# Side-chain swaps in an antibody against a helix-turn-helix protein

A lone phenylalanine, set in a loop between helices, marked the binding site on the target, a helix-turn-helix domain-containing protein. The binder was an antibody Fv, numbered here sequentially along each chain. All structures and outcomes were computed predictions, untested by experiment.

Target: MSAVTPREREIIGWMAAGKTAAEIGAILAISPITVTTHIANAKAKLGVFKETALVAEALRNGIIR

Starting design: VH: QVQLVQSGAEVKKPGSSVKVSCKASGGIISDLSISWVRQAPGQGLEWMGWISPGIVKTNYAQKFQGRVIITADESSNTAYMELNSLKSEDTAVYYCAKIDPVPNDPSGSSTTMFMGIWGQGTMVTVSS VL: DIVLTQTPLSLPVSLGDQASISCRSSQSLLDDDGNTQLHWYLQKPGQSPKLLIYKVSDRASGVPDRFSGSGSGTDFTLKISRVEAEDLGVYFCSQLSEGPRTTFGAGTKLELK

The predicted pose of the binder on its target:
Amino acid sequence: MSAVTPREREIIGWMAAGKTAAEIGAILAISPITVTTHIANAKAKLGVFKETALVAEALRNGIIR
Amino acid sequence: QVQLVQSGAEVKKPGSSVKVSCKASGGIISDLSISWVRQAPGQGLEWMGWISPGIVKTNYAQKFQGRVIITADESSNTAYMELNSLKSEDTAVYYCAKIDPVPNDPSGSSTTMFMGIWGQGTMVTVSS
Amino acid sequence: DIVLTQTPLSLPVSLGDQASISCRSSQSLLDDDGNTQLHWYLQKPGQSPKLLIYKVSDRASGVPDRFSGSGSGTDFTLKISRVEAEDLGVYFCSQLSEGPRTTFGAGTKLELK
């Protein structure tokens, strides 16, 4: 059972590839504010405050490759 | 809108256990992260622990480590807090609260978190 | 562990008074990104706590501007410019500087003198 939505997982994957919120927004054709909202929701679900911690936690839990 | 509804008041004997429920509505429990906070009569708020149901991850306050078990059940959309080996000092109102995130800026580099939605509280009385 | 110390523990006021509540942290709450997760909650009699101020100074939705928060590092203040009856209750500061773990101050009871 996944703690994050498919869109959240997708965004975290691009974060792990080093993309900014603006770049991810361009890739996914959504606004940077929508990207940062998804990131914030994922952080809350995983109990982490920073983007690097979010990526690391997602890797540890098999949410991303 | 997410709402959290807790189970009713309980009276317990010292040495027993209590399991308080926190049912979510307007959202799916595996999409939330939940903290448990208690308040003894006339006293302040005391954080007990937290759960991320979707990854089955918990953190407990050191004071309660070994006595508290926080769980969630997706089929009933409910989080639970079980406190074992009850003592009279465990008499308190027990709250569940949803962690709400707010981005700090449009770039998304950092996020602020707080307890934005609270259950109504469950009074647990421990008396001989 | 981080300790939050609130003063005063009881604050008797008359309606229309200014009120000031202090929260002091045993350690700096400033994180590496320049943010501080110091929040204030109000618990009115018979109710659950409700968020009032987050991130030191930002008012939660629906909170009137007579409430203001300030401070940095270890010293933080909540001020009410003109106390109204609906402001009575217990005020708690809290911090989340280490992930999901939360610390609360002991509370300050704002009550009629």

At the start, the light chain met target Phe49 and Lys50, while the heavy chain covered the target's amino terminus and the stretch from Ala40 to Gly47. Each step was compared with the parent, the best design up to that point.

## 1. Heavy-chain Asp31→Ser

Asp31→Ser, in CDR-H1, was predicted to stabilize the complex. The aspartate had formed a salt bridge with target Lys45, whereas serine only grazed Ser2, Ala3 and Lys45. Heavy-chain Ser33 and Ile55 gained contacts with target Lys45 and Glu57, respectively, and heavy-chain Glu74 left target Met1. Better seating of the neighbouring residues may have outweighed the lost charge pair. The swap was kept.

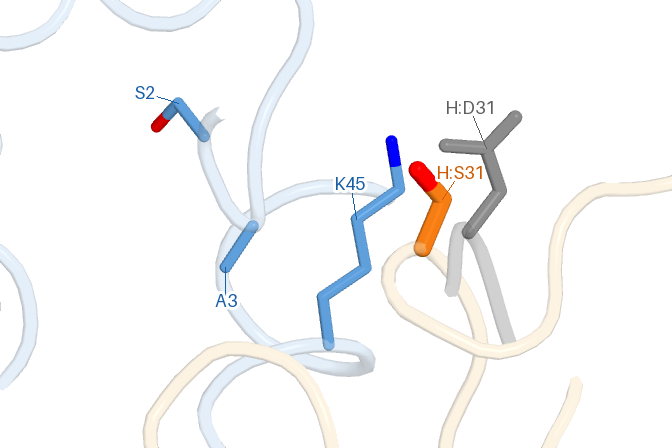
Heavy-chain Asp31→Ser beside target Ser2, Ala3 and Lys45, with the old side chain gray, the new one orange and target residues blue. Each close-up shows one of several predicted models, with close polar atoms joined by dashes; a bond that most other predictions lack is treated as absent in the text.

## 2. Heavy-chain Gly54→Ser

The binder with Gly54→Ser, in CDR-H2, underperformed the parent in predicted binding. Serine rested against target Ala3, which glycine had hardly reached, but heavy-chain Ser33 lost its packing with target Lys45. Even a small side chain may have shifted the loop. Glycine stayed.

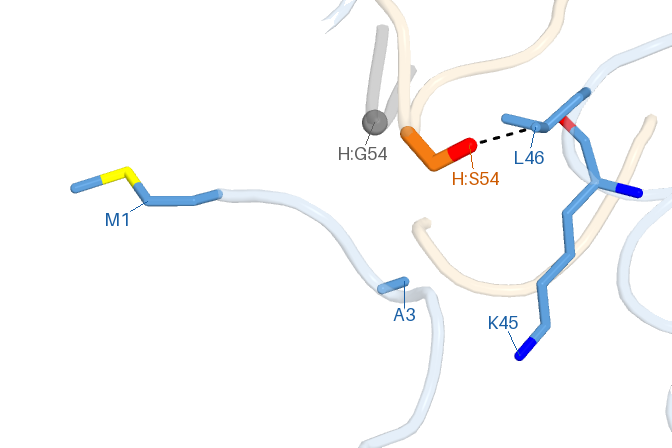
Heavy-chain Gly54→Ser near target Met1, Ala3, Lys45 and Leu46.

## 3. Heavy-chain Pro103→Arg

Pro103→Arg, in CDR-H3, left predicted binding about where it was. Proline had lain against target Ala40. Arginine instead reached Thr36 and Thr37 on the same helix and hydrogen-bonded to Thr37, apparently an even trade. The swap was not adopted at this step.

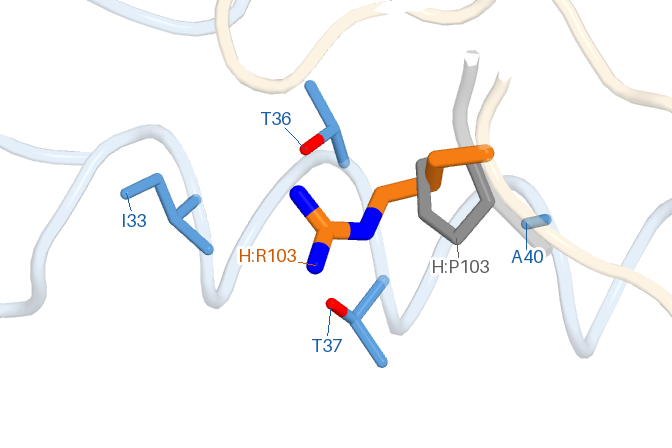
Heavy-chain Pro103→Arg with target Ile33, Thr36, Thr37 and Ala40.

## 4. Heavy-chain Ser52→Ile

Carrying Ser52→Ile in CDR-H2, the design was predicted to be a much weaker binder. The serine had hydrogen-bonded to the backbone of target Lys45, and the variant could not be placed reliably on the target. Isoleucine is bulkier and has no hydroxyl, and either difference could have mattered. It was discarded.

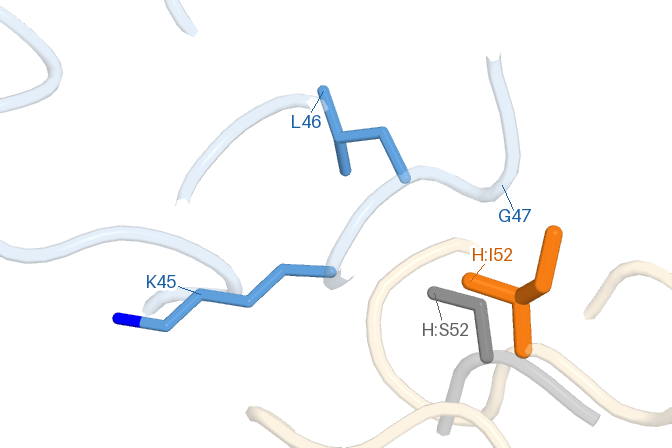
Heavy-chain Ser52→Ile beside target Lys45, Leu46 and Gly47.

## 5. Heavy-chain Pro103→Arg and Thr111→Val

Together, Pro103→Arg and Thr111→Val stabilized the modelled complex. In CDR-H3, Thr111 had touched target Ala40 and hydrogen-bonded to Lys43. Valine, similar in shape but nonpolar, nestled against Ala40, Lys43 and Phe49. Arg103 preserved proline's contact with target Ala40 and added hydrogen bonds to Thr36, Thr37 and the Ile33 backbone. Heavy-chain Ser109 gained target Thr36, Ile39 and a backbone hydrogen bond to Lys43, while heavy-chain Pro101 lost target Asn41.

Since arginine alone had been neutral, valine made the difference in this pairing, though it was not tested by itself. Both swaps were carried forward.

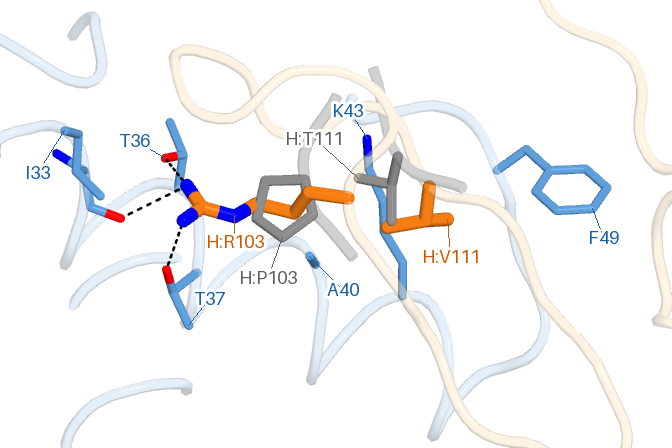
Heavy-chain Pro103→Arg and Thr111→Val with target Ile33, Thr36, Thr37, Ala40, Lys43 and Phe49.

## 6. Heavy-chain Gly54→Lys

The Gly54→Lys variant fell far below the parent in predicted binding. Glycine had sat just within reach of target Ala3, and lysine yielded no trustworthy bound structure. As with serine, the loop seemed to accommodate a side chain poorly. The parent stood.

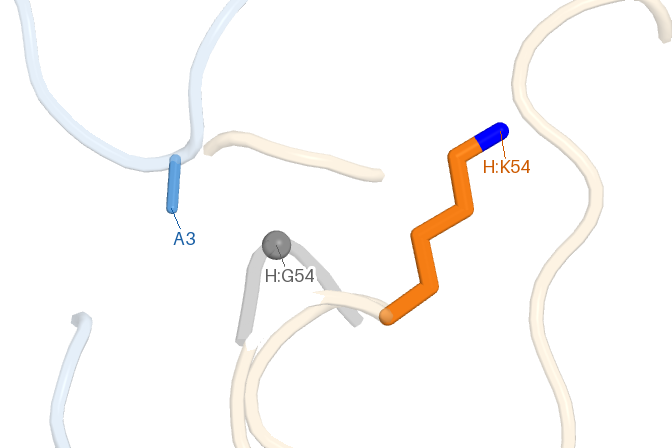
Heavy-chain Gly54→Lys near target Ala3.

## 7. Light-chain Pro100→Leu

Pro100→Leu, in CDR-L3, improved predicted binding. Proline had only brushed target Gly47, whereas leucine settled against it. A glycine leaves its backbone exposed, offering a surface that leucine could plausibly cover. The gain came despite losing contacts from light-chain Glu98 to target Phe49 and heavy-chain Ser33 to target Lys45, along with a backbone hydrogen bond between light-chain Gly99 and target Gly47. Leucine joined the parent.

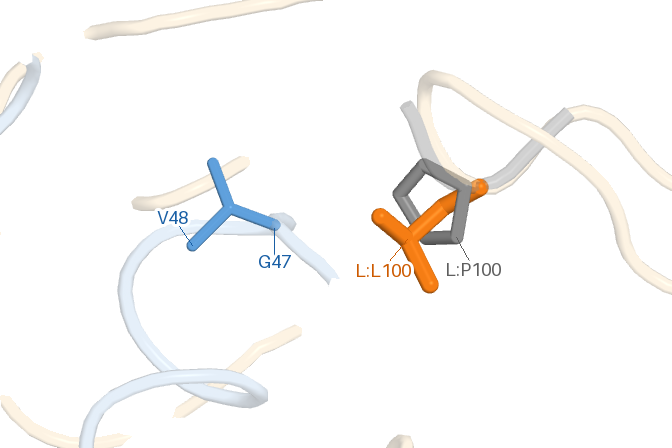
Light-chain Pro100→Leu beside target Gly47 and Val48.

## 8. Heavy-chain Ser52→Asp

With Ser52→Asp, the design was expected to bind far more weakly. No dependable pose emerged to replace the one in which serine bonded to the target Lys45 backbone. Aspartate is polar but ordinarily cannot donate a hydrogen bond to a backbone carbonyl, so polarity alone seemed insufficient. Serine was retained.

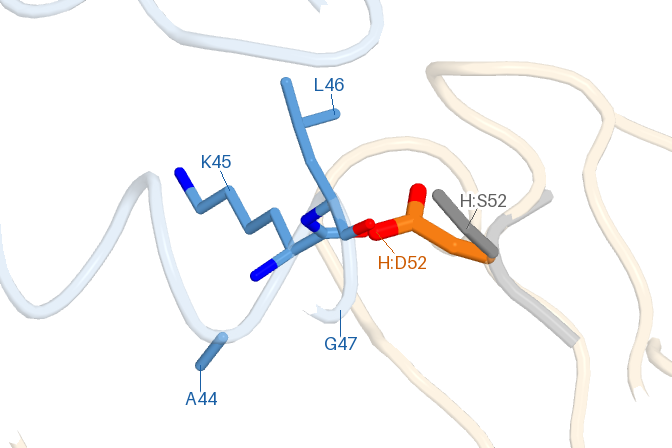
Heavy-chain Ser52→Asp, laid onto the earlier design's pose, with target Ala44, Lys45, Leu46 and Gly47.

## 9. Heavy-chain Ser109→Asn and Ser110→Asn

Ser109→Asn and Ser110→Asn, in CDR-H3, left the complex's predicted stability essentially unchanged. Asn109 kept the backbone hydrogen bond to target Lys43 and the bond to Glu51, against which it now also leaned. It gave up Thr36, Ile39 and the side-chain bond to Lys43. Position 110 went from skimming target Lys43 to no lasting contact, and heavy-chain Arg103 left target Ala40. The surviving polar links may have sufficed. Neither swap was kept.

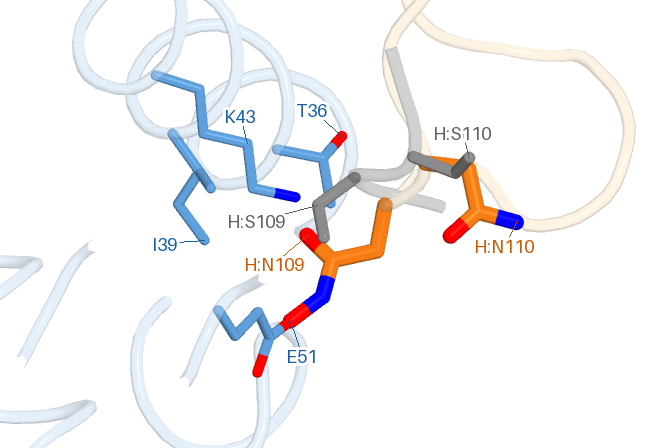
Heavy-chain Ser109→Asn and Ser110→Asn with target Thr36, Ile39, Lys43 and Glu51.

## 10. Heavy-chain Arg103→Tyr

The binder bearing Arg103→Tyr did far worse than the parent in predicted binding. Tyrosine touched only target Thr36, losing arginine's hydrogen bonds and its contacts with Thr37 and Ala40. Heavy-chain Ser109 also lost target Thr36, Ile39 and its side-chain bond to Lys43. The rigid ring probably fitted poorly along this helix. Arginine stayed.

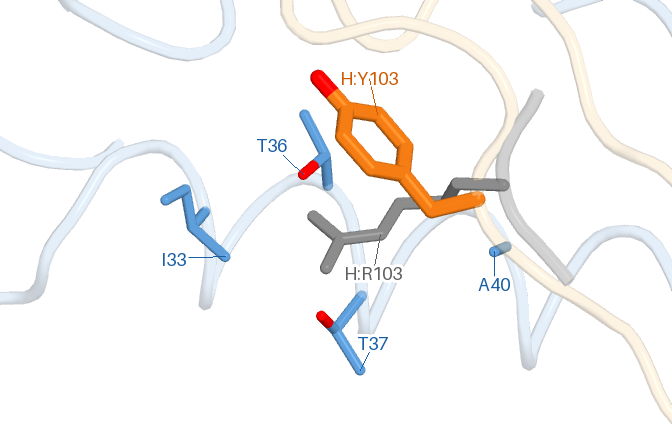
Heavy-chain Arg103→Tyr with target Ile33, Thr36, Thr37 and Ala40.

## 11. Heavy-chain Gly54→Glu

Gly54→Glu sharply impaired predicted binding. Where glycine had made little contact, glutamate lay against target Ser2, Ala3, Val4 and Leu46 and hydrogen-bonded to Ser2 and the Ala3 backbone. These added contacts did not explain the loss. With serine and lysine also unfavorable, the loop may have needed glycine's small size or backbone freedom. The swap was dropped.

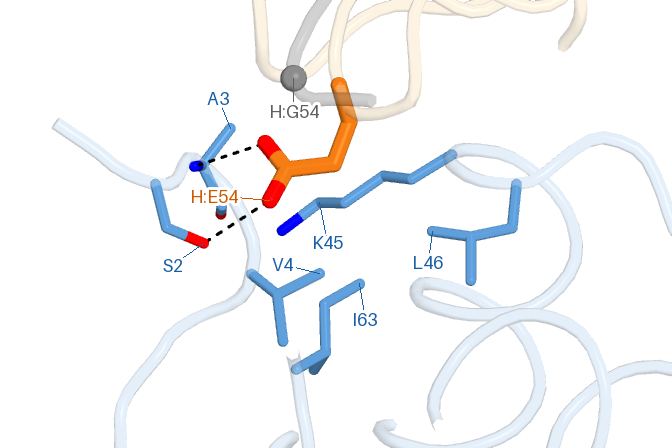
Heavy-chain Gly54→Glu among target Ser2, Ala3, Val4, Lys45, Leu46 and Ile63.

## 12. Heavy-chain Ser52→Arg and Ser109→Thr

Carrying Ser52→Arg and Ser109→Thr, the design was a much weaker binder in the prediction. Thr109 reproduced serine's contacts, but Arg52 lost the backbone hydrogen bond to target Lys45 and scarcely met that residue. Heavy-chain Ile55, Glu74 and Pro101 lost target Glu57, Met1 and Ala40, respectively, although light-chain Gly99 regained its bond to target Gly47. Earlier swaps at position 52 made arginine the likelier cause, but it was not isolated. Both were discarded.

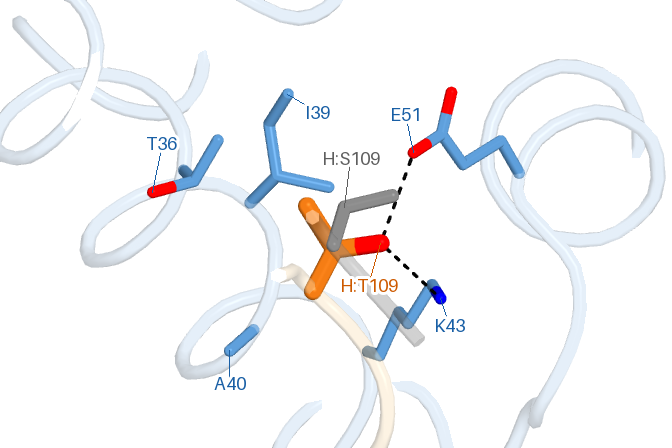
Heavy-chain Ser109→Thr with target Thr36, Ile39, Ala40, Lys43 and Glu51.

## 13. Heavy-chain Ser30→Leu and Arg103→Gln

Ser30→Leu and Arg103→Gln made no clear difference to the modelled complex's stability. In CDR-H1, Leu30 still touched target Met1 but lacked serine's bond to the Ser2 backbone. Gln103 kept hydrogen bonds to target Thr36 and Thr37 while losing Ile33 and Ala40, and heavy-chain Ser109 slipped off target Thr36 and Ile39. Bonding to the threonines may have mattered more than a positive charge, though the paired swap left this uncertain. The parent was unchanged.

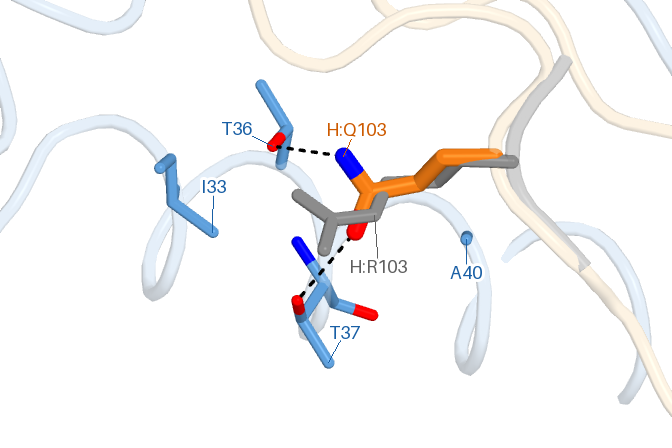
Heavy-chain Arg103→Gln with target Ile33, Thr36, Thr37 and Ala40.

## 14. Heavy-chain Leu32→Phe and Gly54→Ser

The variant with Leu32→Phe and Gly54→Ser trailed the parent in predicted binding. In CDR-H1, Leu32 had grazed target Lys45, while phenylalanine found no steady partner. Ser54 met target Ala3 and Lys45 and bonded to the Ala3 backbone, but heavy-chain Val111 lost target Phe49. The result echoed Gly54→Ser alone, leaving phenylalanine's share unknown. Neither was adopted.

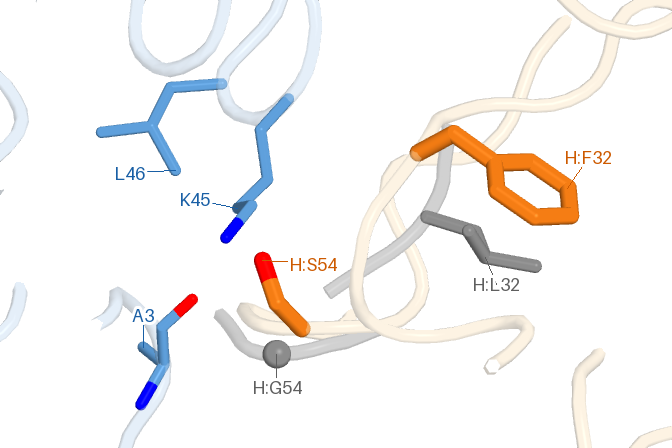
Heavy-chain Gly54→Ser and Leu32→Phe with target Ala3, Lys45 and Leu46.

## 15. Heavy-chain Ser107→Gly and light-chain Ser97→Leu

Heavy-chain Ser107→Gly with light-chain Ser97→Leu did not appreciably move predicted binding. Before and after, these CDR-H3 and CDR-L3 positions only skirted target Thr36 and Phe49, respectively, which may explain their tolerance. Light-chain Asp32 gained target Lys50 as light-chain Gln37 lost target Phe49. Both serines stayed.

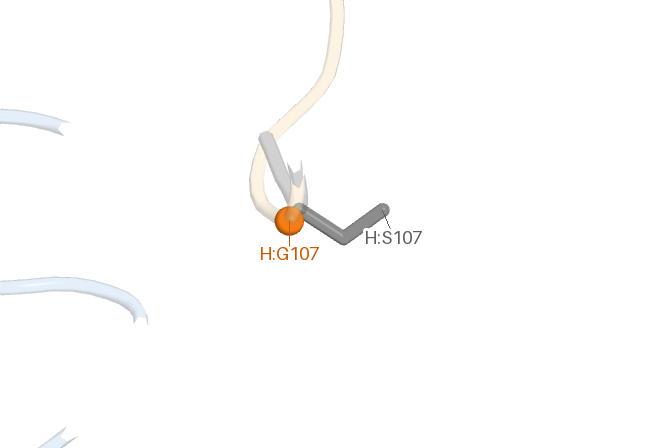
Heavy-chain Ser107→Gly, with no target residue close enough to be drawn.

## 16. Heavy-chain Val111→Phe

With Val111→Phe, the design was predicted to bind much more weakly. The ring kept target Ala40 and Lys43 but reached Thr36 in place of Phe49. Heavy-chain Arg103 lost packing with target Thr37 and Ala40, and heavy-chain Ser109 with target Thr36. Phenylalanine was probably too large and displaced its neighbours. Valine was retained.

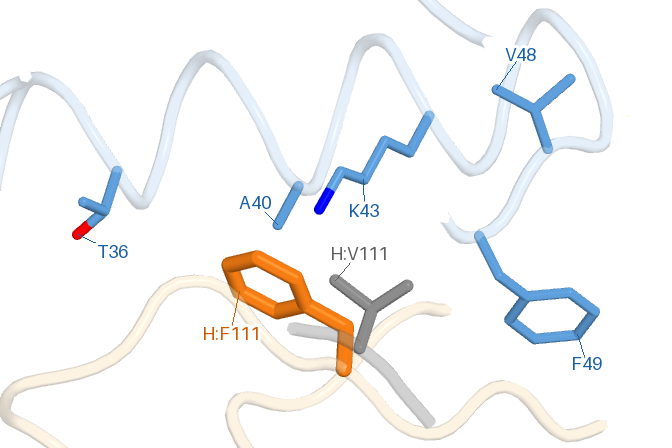
Heavy-chain Val111→Phe with target Thr36, Ala40, Lys43, Val48 and Phe49.

## The resulting design

The best design, from step 7, combined heavy-chain Asp31→Ser, Pro103→Arg and Thr111→Val with light-chain Pro100→Leu. Its predicted binding was far better than that of the starting design, with moderate confidence in the interface.

Final design: VH: QVQLVQSGAEVKKPGSSVKVSCKASGGIISSLSISWVRQAPGQGLEWMGWISPGIVKTNYAQKFQGRVIITADESSNTAYMELNSLKSEDTAVYYCAKIDPVRNDPSGSSVTMFMGIWGQGTMVTVSS VL: DIVLTQTPLSLPVSLGDQASISCRSSQSLLDDDGNTQLHWYLQKPGQSPKLLIYKVSDRASGVPDRFSGSGSGTDFTLKISRVEAEDLGVYFCSQLSEGLRTTFGAGTKLELK

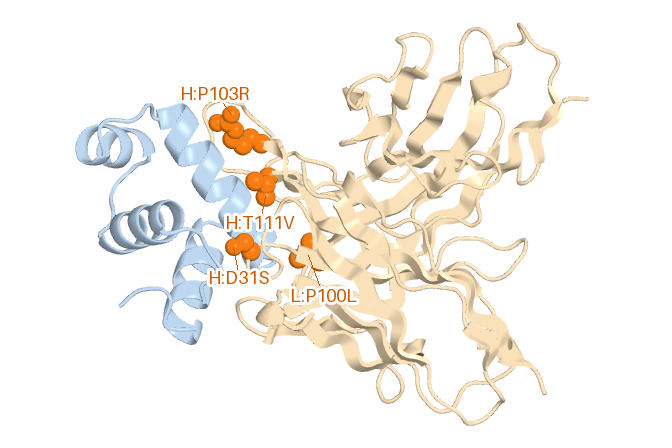
The whole final complex, with the target pale blue, the binder pale orange and side chains differing from the start as orange spheres.

## What the predictions favored

Along the target helix, the predictions favored a flexible hydrogen-bonding side chain at heavy-chain 103, facing Thr36 and Thr37, and a small polar one at heavy-chain 109, facing Lys43 and Glu51. Heavy-chain 111 suited a compact nonpolar residue among target Ala40, Lys43 and Phe49. The adjoining target loop suited leucine at light-chain 100, over Gly47.

Around target Lys45, small heavy-chain residues were preferred: serine at 31, serine at 52 for the backbone hydrogen bond, and glycine at 54. Several other supports were never varied. Heavy-chain Trp50 covered target Leu46 and Gly47, heavy-chain Met113 and light-chain Leu96 met target Phe49, and salt bridges joined heavy-chain Lys57 to target Glu57 and light-chain Asp33 to target Lys50.

The predictions argued against enlarging heavy-chain 52 or 54 and against aromatic rings at heavy-chain 103 or 111, even where a larger side chain made new contacts.